The target is the MIP18 family-like domain-containing protein from Corynebacterium.

Target sequence: MTDPVDPYQNENSSFSAGGERPEQTEEQLSKAFDITEFMRDVIDPELGINVVDLGLVYDLWLEEEDGKELAMINMTLTSPACPLTDVIAEQVEDIVTGKKLADGVRINWVWMPPWGPHMISEEGREQLQALGFAV

Starting antibody Fv, with VH and VL each numbered sequentially: VH: EVQLVQSGAEVKKPGASVKVSCKASGYIFTDDSIHWVRQAPGQGLEWIGYIFPDYDSTTYRRKFQGRVTMTADTSTSTVYMELSSLRSEDTAVYYCARGPEDSYSFSLDYWGQGTLVTVSS VL: DVQVTQSPSSLSASVGDRVTITCRSSQSLILAGFGNFLSWYLHKPGKAPQLLIYEASNRASGVPDRFSGSGSGTDFTLTISSLQPEDFATYYCQQTWSPPYTFGQGTKVEIK

Predicted starting complex, target first:
């Protein structure tokens, strides 16, 4: 089991590692991990592979707002030109709120750091190969 | 036409710092990354890191972390690389190079002319 | 870190010869649906490096047809089909799979 985000180690890139997000309690970290695992049910419709194995979930954390618990998610796409933000966001909301994992979700679409092939999991790479995608 | 013009040669003593500039023109400065690559005498090319000017987002090779700082000035379309605690092994030609907007490809299509930094006592 | 290793370290050839340079990666650089994350550069003394090939096989703008790239996964080749006098240079491969974006150690091509 891995934390959802931090594709780079550098001193000046803090948005993925939670440097600008609120500190999380141990309970919140455990819940964020569980929600991230449920995000494996969110499928990139072009590739047919879940967004977690594609490395598209950069960070996930919890915030409380007016007595409601919100899942805050930094997500990206394999290309900034990809038109799938609405489709993926709908799946995310259906899973998070439909399974009552949190009271709501807010997706921040982020383009930095740029997605790269090193972010895809071994399972994601194997699935792309098994589906017969050309190079 | 895309151009990257670097500052002139520098001679430094061990322990000092050097700041090399790279002025970009001919493209939208904030769309692309700028990478720094060096070549020490008799050696191959060594990647140092990159900066994405629009976000002040940097990534450095681990051996340089703590000694290198890259910054950008969007008003002058200029990137700077500062290397501190210089050693004789830092003697090299330092290049800046553009990584175009294709965010998952970092091929370096345009290069500056290079800046010789000599570190000697 | 991903390592790339070139072979040979140097070679001598005559004008008109076919020259091949290999680059081997410590891990696969191909991602199905995306291609190979490898580039080739030419570097002459006193000049800036020049991009020749990106994504293993695509010739950069302005690069002569005699330069071609091939290979996939871990094994890549740069081919110069008919060596010209201006092709005297050192050639580098670079992986762009993950930071640090490392270069090979270089292959020096000398014209006889």
């Amino acid at each position: 089991m891995t934390d959802p985000v931090d594709p780079y180690q550098n001193e000046n890139s803090s948005f993925s590692a939670g440097g600008e997000r609120p500190e999380q309690t141990e309970e919140q970290l455990s819940k964020a991990f569980d929600i991230t695992e449920f995000m494996r049910d969110v499928i990139d419709p072009e590739l047919g592979i879940n967004v977690v194995d594609l490395g598209l979930v950069y960070d996930l954390w919890l915030e409380e707002e007016d007595g409601k618990e919100l899942a805050m998610i930094n997500m990206t796409l394999t290309s900034p030109a990809c038109p799938l933000t609405d489709v993926i966001a709908e799946q995310v909301e259906d899973i998070v709120t439909g399974k009552k994992l949190a009271d709501g979700v807010r997706i921040n679409w982020v383009w930095m750091p740029p997605w790269g092939p090193h972010m895809i999991s071994e399972e994601g790479r194997e699935q792309l190969q098994a589906l017969g995608f050309a190079v | 036409e895309v151009q990257l013009v670097q500052s002139g040669a520098e001679v430094k003593k061990p322990g000092a710092s050097v700041k090399v500039s790279c002025k970009a023109s001919g493209y939208i400065f904030t769309d692309d990354s700028i990478h720094w690559v060096r070549q020490a005498p008799g050696q191959g090319l060594e990647w140092i890191g990159y900066i994405f000017p629009d976000y002040d987002s940097t990534t450095y090779r681990r051996k340089f972390q703590g000694r290198v700082t890259m910054t950008a000035d969007t008003s002058t379309s200029t990137v700077y690389m500062e290397l501190s605690s210089l050693r004789s092994e830092d003697t090299a030609v330092y290049y800046c190079a553009r990584g175009p907007e294709d965010s998952y490809s970092f091929s370096l299509d345009y290069w500056g002319q290079g800046t010789l930094v000599t570190v000697s006592s | 870190d991903v390592q790339v290793t070139q072979s040979p370290s140097s070679l001598s050839a005559s004008v008109g010869d076919r020259v091949t340079i290999t680059c081997r990666s410590s891990q696969s650089l191909i991602l199905a649906g995306f291609g190979n994350f490898l580039s080739w550069y030419l570097h002459k003394p006193g000049k800036a490096p020049q991009l020749l090939i990106y994504e293993a096989s695509n010739r950069a703008s302005g690069v002569p047809d005699r330069f071609s790239g091939s290979g996939s996964g871990t094994d890549f080749t740069l081919t110069i089909s008919s060596l010209q006098p201006e092709d005297f240079a050192t050639y580098y491969c670079q992986q762009t799979w993950s930071p640090p974006y490392t270069f090979g150690q270089g292959t020096k091509v000398e014209i006889k």

Every structure and binding outcome described here was predicted by computation, and none was measured.

The first variant carried VL A32F/F34A, both in CDR-L1. In the starting design, which served as the parent, VL A32 lay against target L128 and F133, while VL F34 nestled among target L47, T78 and W115. This variant was predicted to lose much of its affinity and was set aside. It could not be placed reliably on the target, so its contacts are unknown. A ring at VL 32 may have crowded a snug site, alanine at VL 34 may have left a hydrophobic patch uncovered, or both.

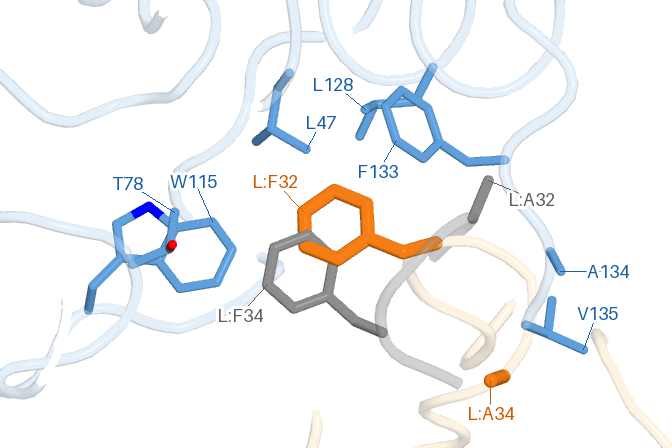
VL A32F/F34A is overlaid on the parent's pose near target L47, T78, W115, L128 and F133, with old side chains in gray, new ones in orange and target residues in blue. In every panel, a dashed line is a polar contact in that particular model; the text counts only contacts that most of the models share.

The next variant paired VH S57Y in CDR-H2 with VL I30L in CDR-L1. The serine had no lasting contact with the target, and the isoleucine rested on target V135. In the prediction, the pair seemed to help binding, and this variant became the parent. The binder shifted its pose, and VH Y57 reached target F15, M112 and P113, while VL L30 stayed on V135. An aromatic ring covering nonpolar surface beyond the reach of serine is a plausible explanation, although neither mutation was tested alone.

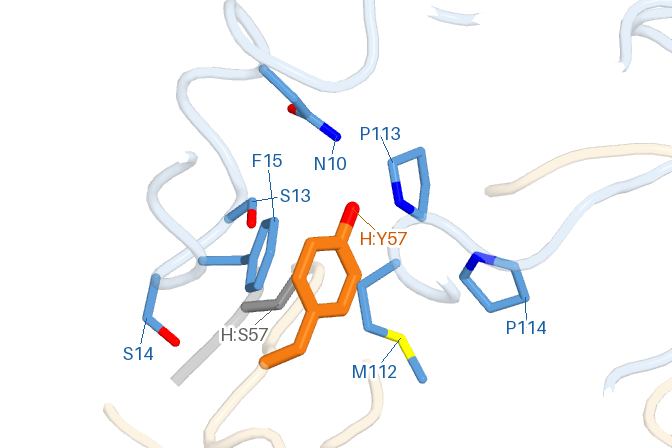
VH S57Y is shown with target residues including F15, M112, P113 and P114.

VH T58A was then combined with VL S98R. The threonine, in CDR-H2, grazed target N12, S13 and S14, and the serine, in CDR-L3, sat against target H118. With these mutations the binder's computed affinity fell, so the parent was kept. The pose moved, VH A58 made no consistent contact, and VL R98 still met H118. Alanine may have given up a light hold on a polar loop, or the long, charged arginine may have suited the histidine's surroundings less well than serine.

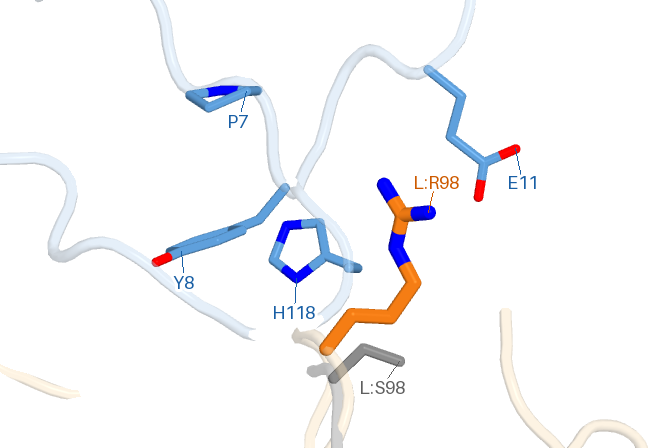
VL S98R is shown with target P7, Y8, E11 and H118.

VL L31I/F37Y made two conservative changes in CDR-L1. VL L31 fitted against target P117, I120, R125 and L128, and VL F37 also touched P117. According to the prediction, the mutations made the binder worse at holding the target, and they were dropped. In an altered pose, VL I31 kept its other partners but lost L128, VL Y37 remained on P117, and VL P99 picked up target Y8. Isoleucine branches closer to the backbone than leucine and may have filled this site less well, though the added hydroxyl at VL 37 could also have contributed.

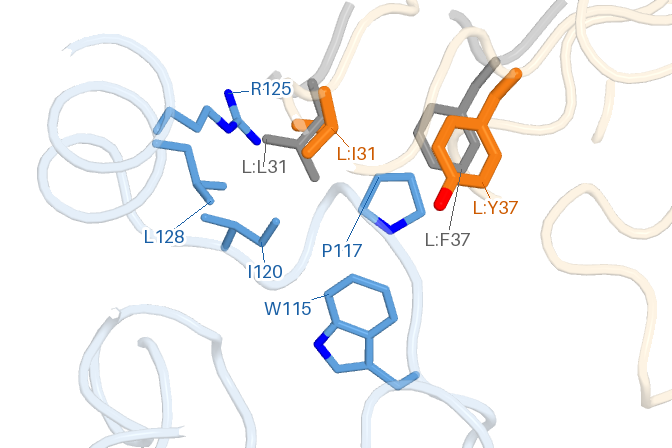
VL L31I/F37Y is shown with target W115, P117, I120, R125 and L128.

Another variant introduced VH Y55R in CDR-H2 and VL G35R in CDR-L1. The tyrosine lay across target W111 and M112, whereas the glycine only brushed target V135. This pair was predicted to impair binding severely and was not retained. No dependable model of the complex emerged. Both mutations brought a long, positively charged side chain toward nonpolar residues, and replacing glycine may also have restricted the loop's backbone, but these possible costs could not be separated.

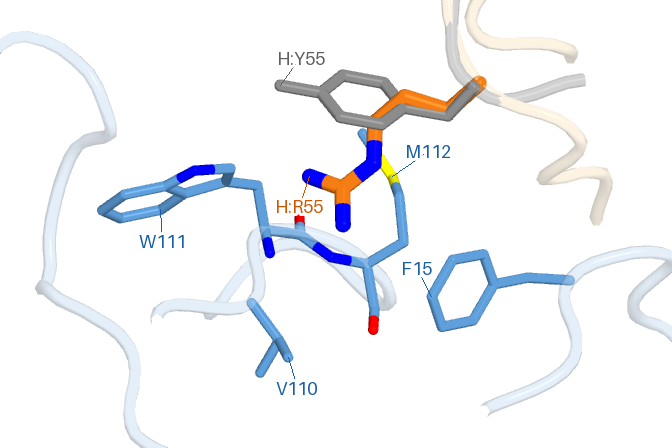
VH Y55R is overlaid on the parent's pose beside target F15, V110, W111 and M112.

VH Y57F/E101Y changed CDR-H2 and CDR-H3 together. In the parent, VH Y57 contacted target F15, M112 and P113, and VH E101 leaned on target P80. The resulting binder was expected to bind more avidly than the parent, and it took the parent's place. VH F57 now covered target M112, P113 and P114. VH Y101 kept P80, added M112 and P114, and formed a hydrogen bond to the backbone of target W111. Aromatic rings fit well against proline and methionine, so better coverage of this loop probably helped, although each mutation's share is unknown.

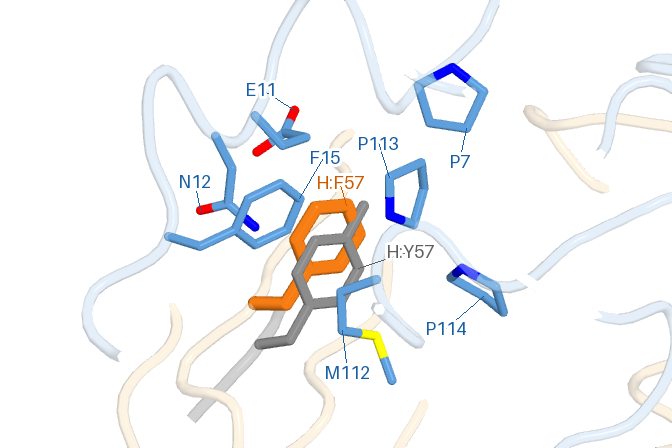
VH Y57F is shown with target residues including F15, M112, P113 and P114.

On this new parent, VL F37D replaced the CDR-L1 ring that rested on target P117. The variant suffered a large loss of predicted affinity and was discarded. VL D37 hardly reached the proline. The effects also spread: VL L31 lost target R125 and VL A32 lost target Q129, although VH Y104 gained target W115. The phenylalanine probably both covered P117 and supported the surrounding loop, roles for which a short, charged side chain is poorly suited.

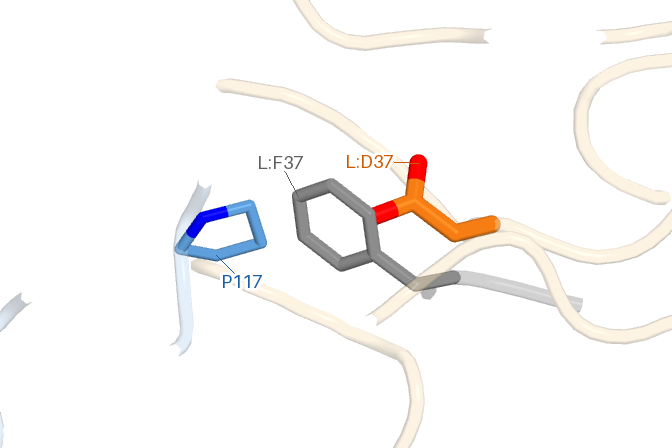
VL F37D is shown beside target P117.

VH Y55L exchanged the CDR-H2 tyrosine lying on target W111 and M112 for an aliphatic residue. In the model, this seemed to hurt binding badly, and the tyrosine stayed. Leucine held on to M112 but no longer touched W111. Hydrophobic character alone was apparently insufficient here, and the site may need the length and flat face of an aromatic side chain to engage the tryptophan.

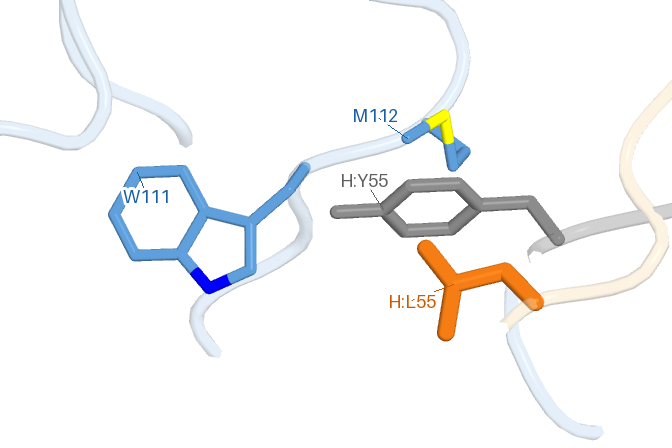
VH Y55L is shown with target W111 and M112.

VH Y55E was tried together with VL W97I. While the tyrosine contacted target W111 and M112, the CDR-L3 tryptophan spanned target P117, H118 and R125 and made a backbone hydrogen bond to H118. With the binder modified in this way, its computed affinity fell steeply, and the parent remained in place. The prediction did not settle on a trustworthy pose. A charge beside nonpolar residues and the removal of a broad indole ring are both plausible causes, but this variant could not establish the importance of VL W97 by itself.

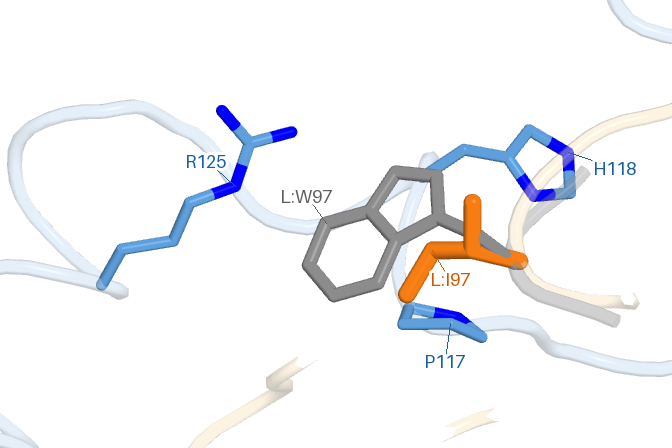
VL W97I is overlaid on the parent's pose near target P117, H118 and R125.

VH F57D put an aspartate in place of the CDR-H2 ring that covered target M112, P113 and P114. According to the prediction, it left the binder far worse at holding the target, so phenylalanine was retained. VH D57 touched only M112, having lost both prolines. This single mutation supports the idea that the position benefits from a large nonpolar surface, since a carboxylate covers little and is costly to withdraw from water.

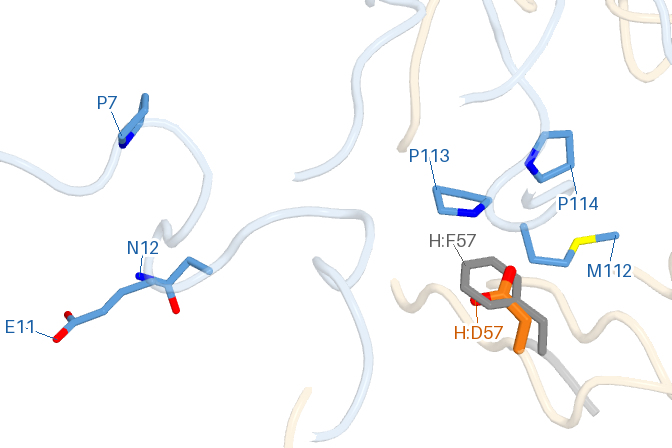
VH F57D is shown with target P7, E11, N12, M112, P113 and P114.

VL L30S placed a small polar residue in CDR-L1. The leucine had earlier touched target V135, but in the current parent it had no stable contact with the target. The mutation was predicted to improve binding and was carried forward. Serine itself only skimmed V135, yet VL A32 gained contact with target F133 and VL F34 with target L128. The benefit was therefore probably indirect, with the smaller side chain letting neighboring residues settle more closely against the target.

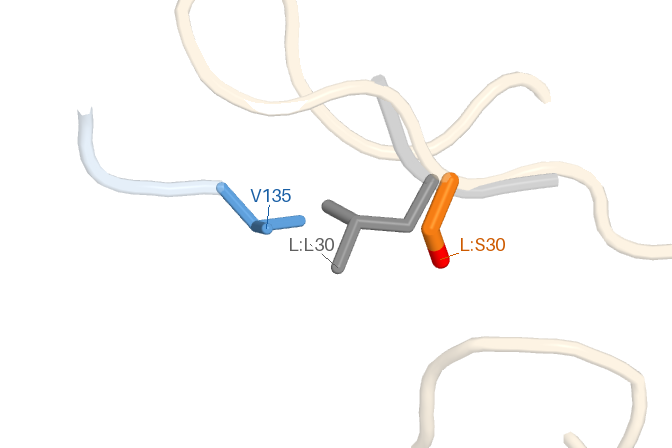
VL L30S is shown beside target V135.

VH Y101F/D102E altered adjacent positions in CDR-H3. In this parent, VH Y101 lay on target P80 and P114 and hydrogen-bonded to the W111 backbone, while VH D102 had no regular partner on the target. The variant was expected to bind about as avidly as the parent, which was kept. VH F101 lacked the hydrogen bond but touched P80, M112 and P114. VH E102 remained unengaged, and VH F57 lost target S13. The ring at VH 101 may thus matter more than its hydroxyl, although gains and losses could have canceled out.

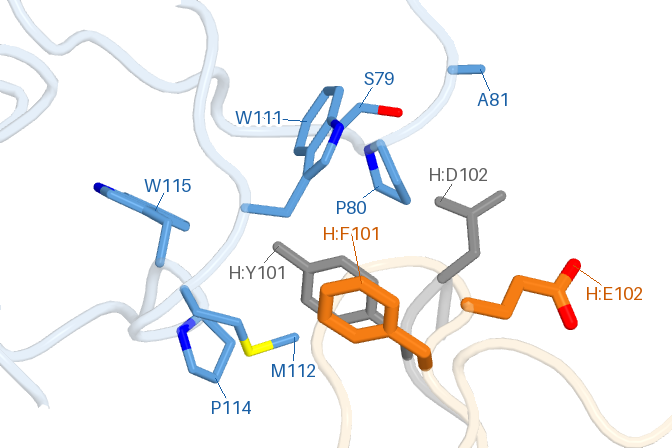
VH Y101F/D102E is shown with target residues including P80, W111, M112 and P114.

VH F52L changed a CDR-H2 phenylalanine that pressed against target M112 and P114. This variant lost affinity in the prediction and was not adopted. Leucine touched the same residues, so the contacts alone do not explain the result. One possibility is that the flat ring fitted this surface more closely than a branched side chain could.

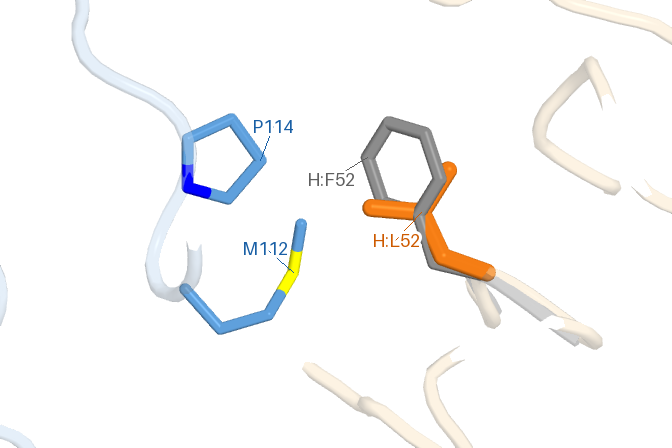
VH F52L is shown with target M112 and P114.

VL G35M added a long side chain at the CDR-L1 glycine, which made only glancing contact with target V135. The mutation seemed to hurt modelled binding, and glycine was kept. Methionine made marginal contact with target L47 and W115. Elsewhere, VH Y55 lost target W111, VH F57 lost target S13, and VL L31 lost target R125. Losses in both chains suggest that extra bulk or reduced backbone freedom at this position disturbed the wider fit.

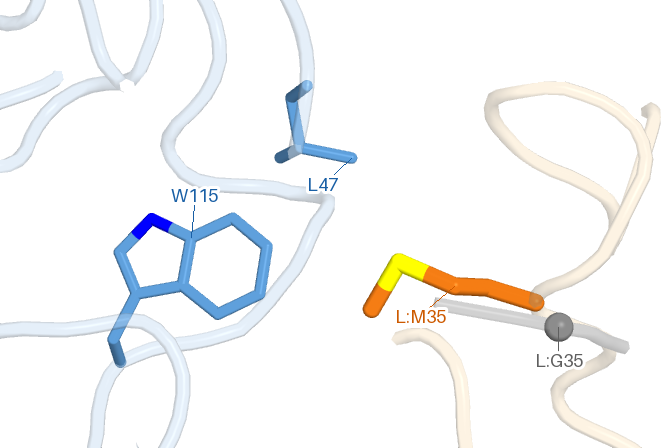
VL G35M is shown near target L47 and W115, with the parent overlaid on the variant's pose.

VH D102N removed the charge from a CDR-H3 residue that had no persistent contact with the target. The binder's computed affinity held roughly steady, and the parent was left unchanged. VH N102 only just reached target S79. Together with the earlier glutamate variant, this suggests a peripheral position that tolerates similar polar side chains, whether acidic or neutral.

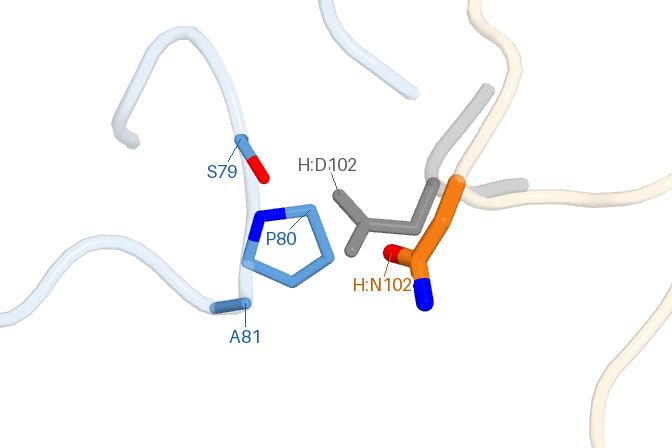
VH D102N is shown with target S79, P80 and A81.

The best design overall was the parent established by VL L30S. It differed from the start by VH S57F/E101Y and VL I30S, and it was predicted to bind far better, with a confidently modelled interface.

Final sequence: VH: EVQLVQSGAEVKKPGASVKVSCKASGYIFTDDSIHWVRQAPGQGLEWIGYIFPDYDFTTYRRKFQGRVTMTADTSTSTVYMELSSLRSEDTAVYYCARGPYDSYSFSLDYWGQGTLVTVSS VL: DVQVTQSPSSLSASVGDRVTITCRSSQSLSLAGFGNFLSWYLHKPGKAPQLLIYEASNRASGVPDRFSGSGSGTDFTLTISSLQPEDFATYYCQQTWSPPYTFGQGTKVEIK

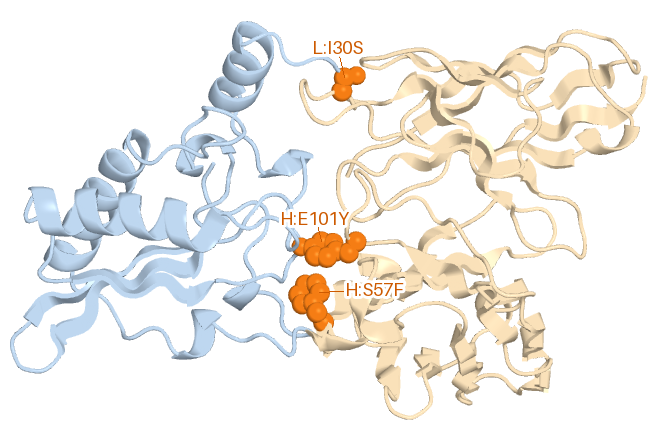
The whole final complex is shown with the target in pale blue, the binder in pale orange and the side chains that differ from the start as orange spheres.

Taken together, the predictions favor a binder that surrounds the target's loop from W111 to P114 with aromatic side chains. In the final model, VH F52 lay on M112 and P114, VH Y55 on W111 and M112, and VH F57 on S13, M112 and P113. Leucine was a poorer choice at VH 52 and a much poorer one at VH 55. VH Y101 bridged target P80 and P114, with phenylalanine apparently an acceptable alternative. VH F106 also touched P114 but was never varied.

On the VL side, the predictions favor keeping the hydrophobic residues that meet the target's helical segments and nearby loops. These were L31 against target P117, I120, R125 and L128, a small A32 against L128, Q129 and F133, F34 against L47, T78, W115 and L128, F37 against P117, and W97 against P117 and H118. Of these, only VL F37 was mutated alone, so the other preferences are less certain. CDR-L1 also appears to fit best with a small serine at VL 30 and glycine at VL 35, on either side of the backbone hydrogen bond between VL G33 and target A134. The predictions leave room for conservative polar changes at VH 102, but they argue against adding bulk at VL 35, trading interface rings for aliphatic side chains, or placing charges at VH 55, VH 57 or VL 37.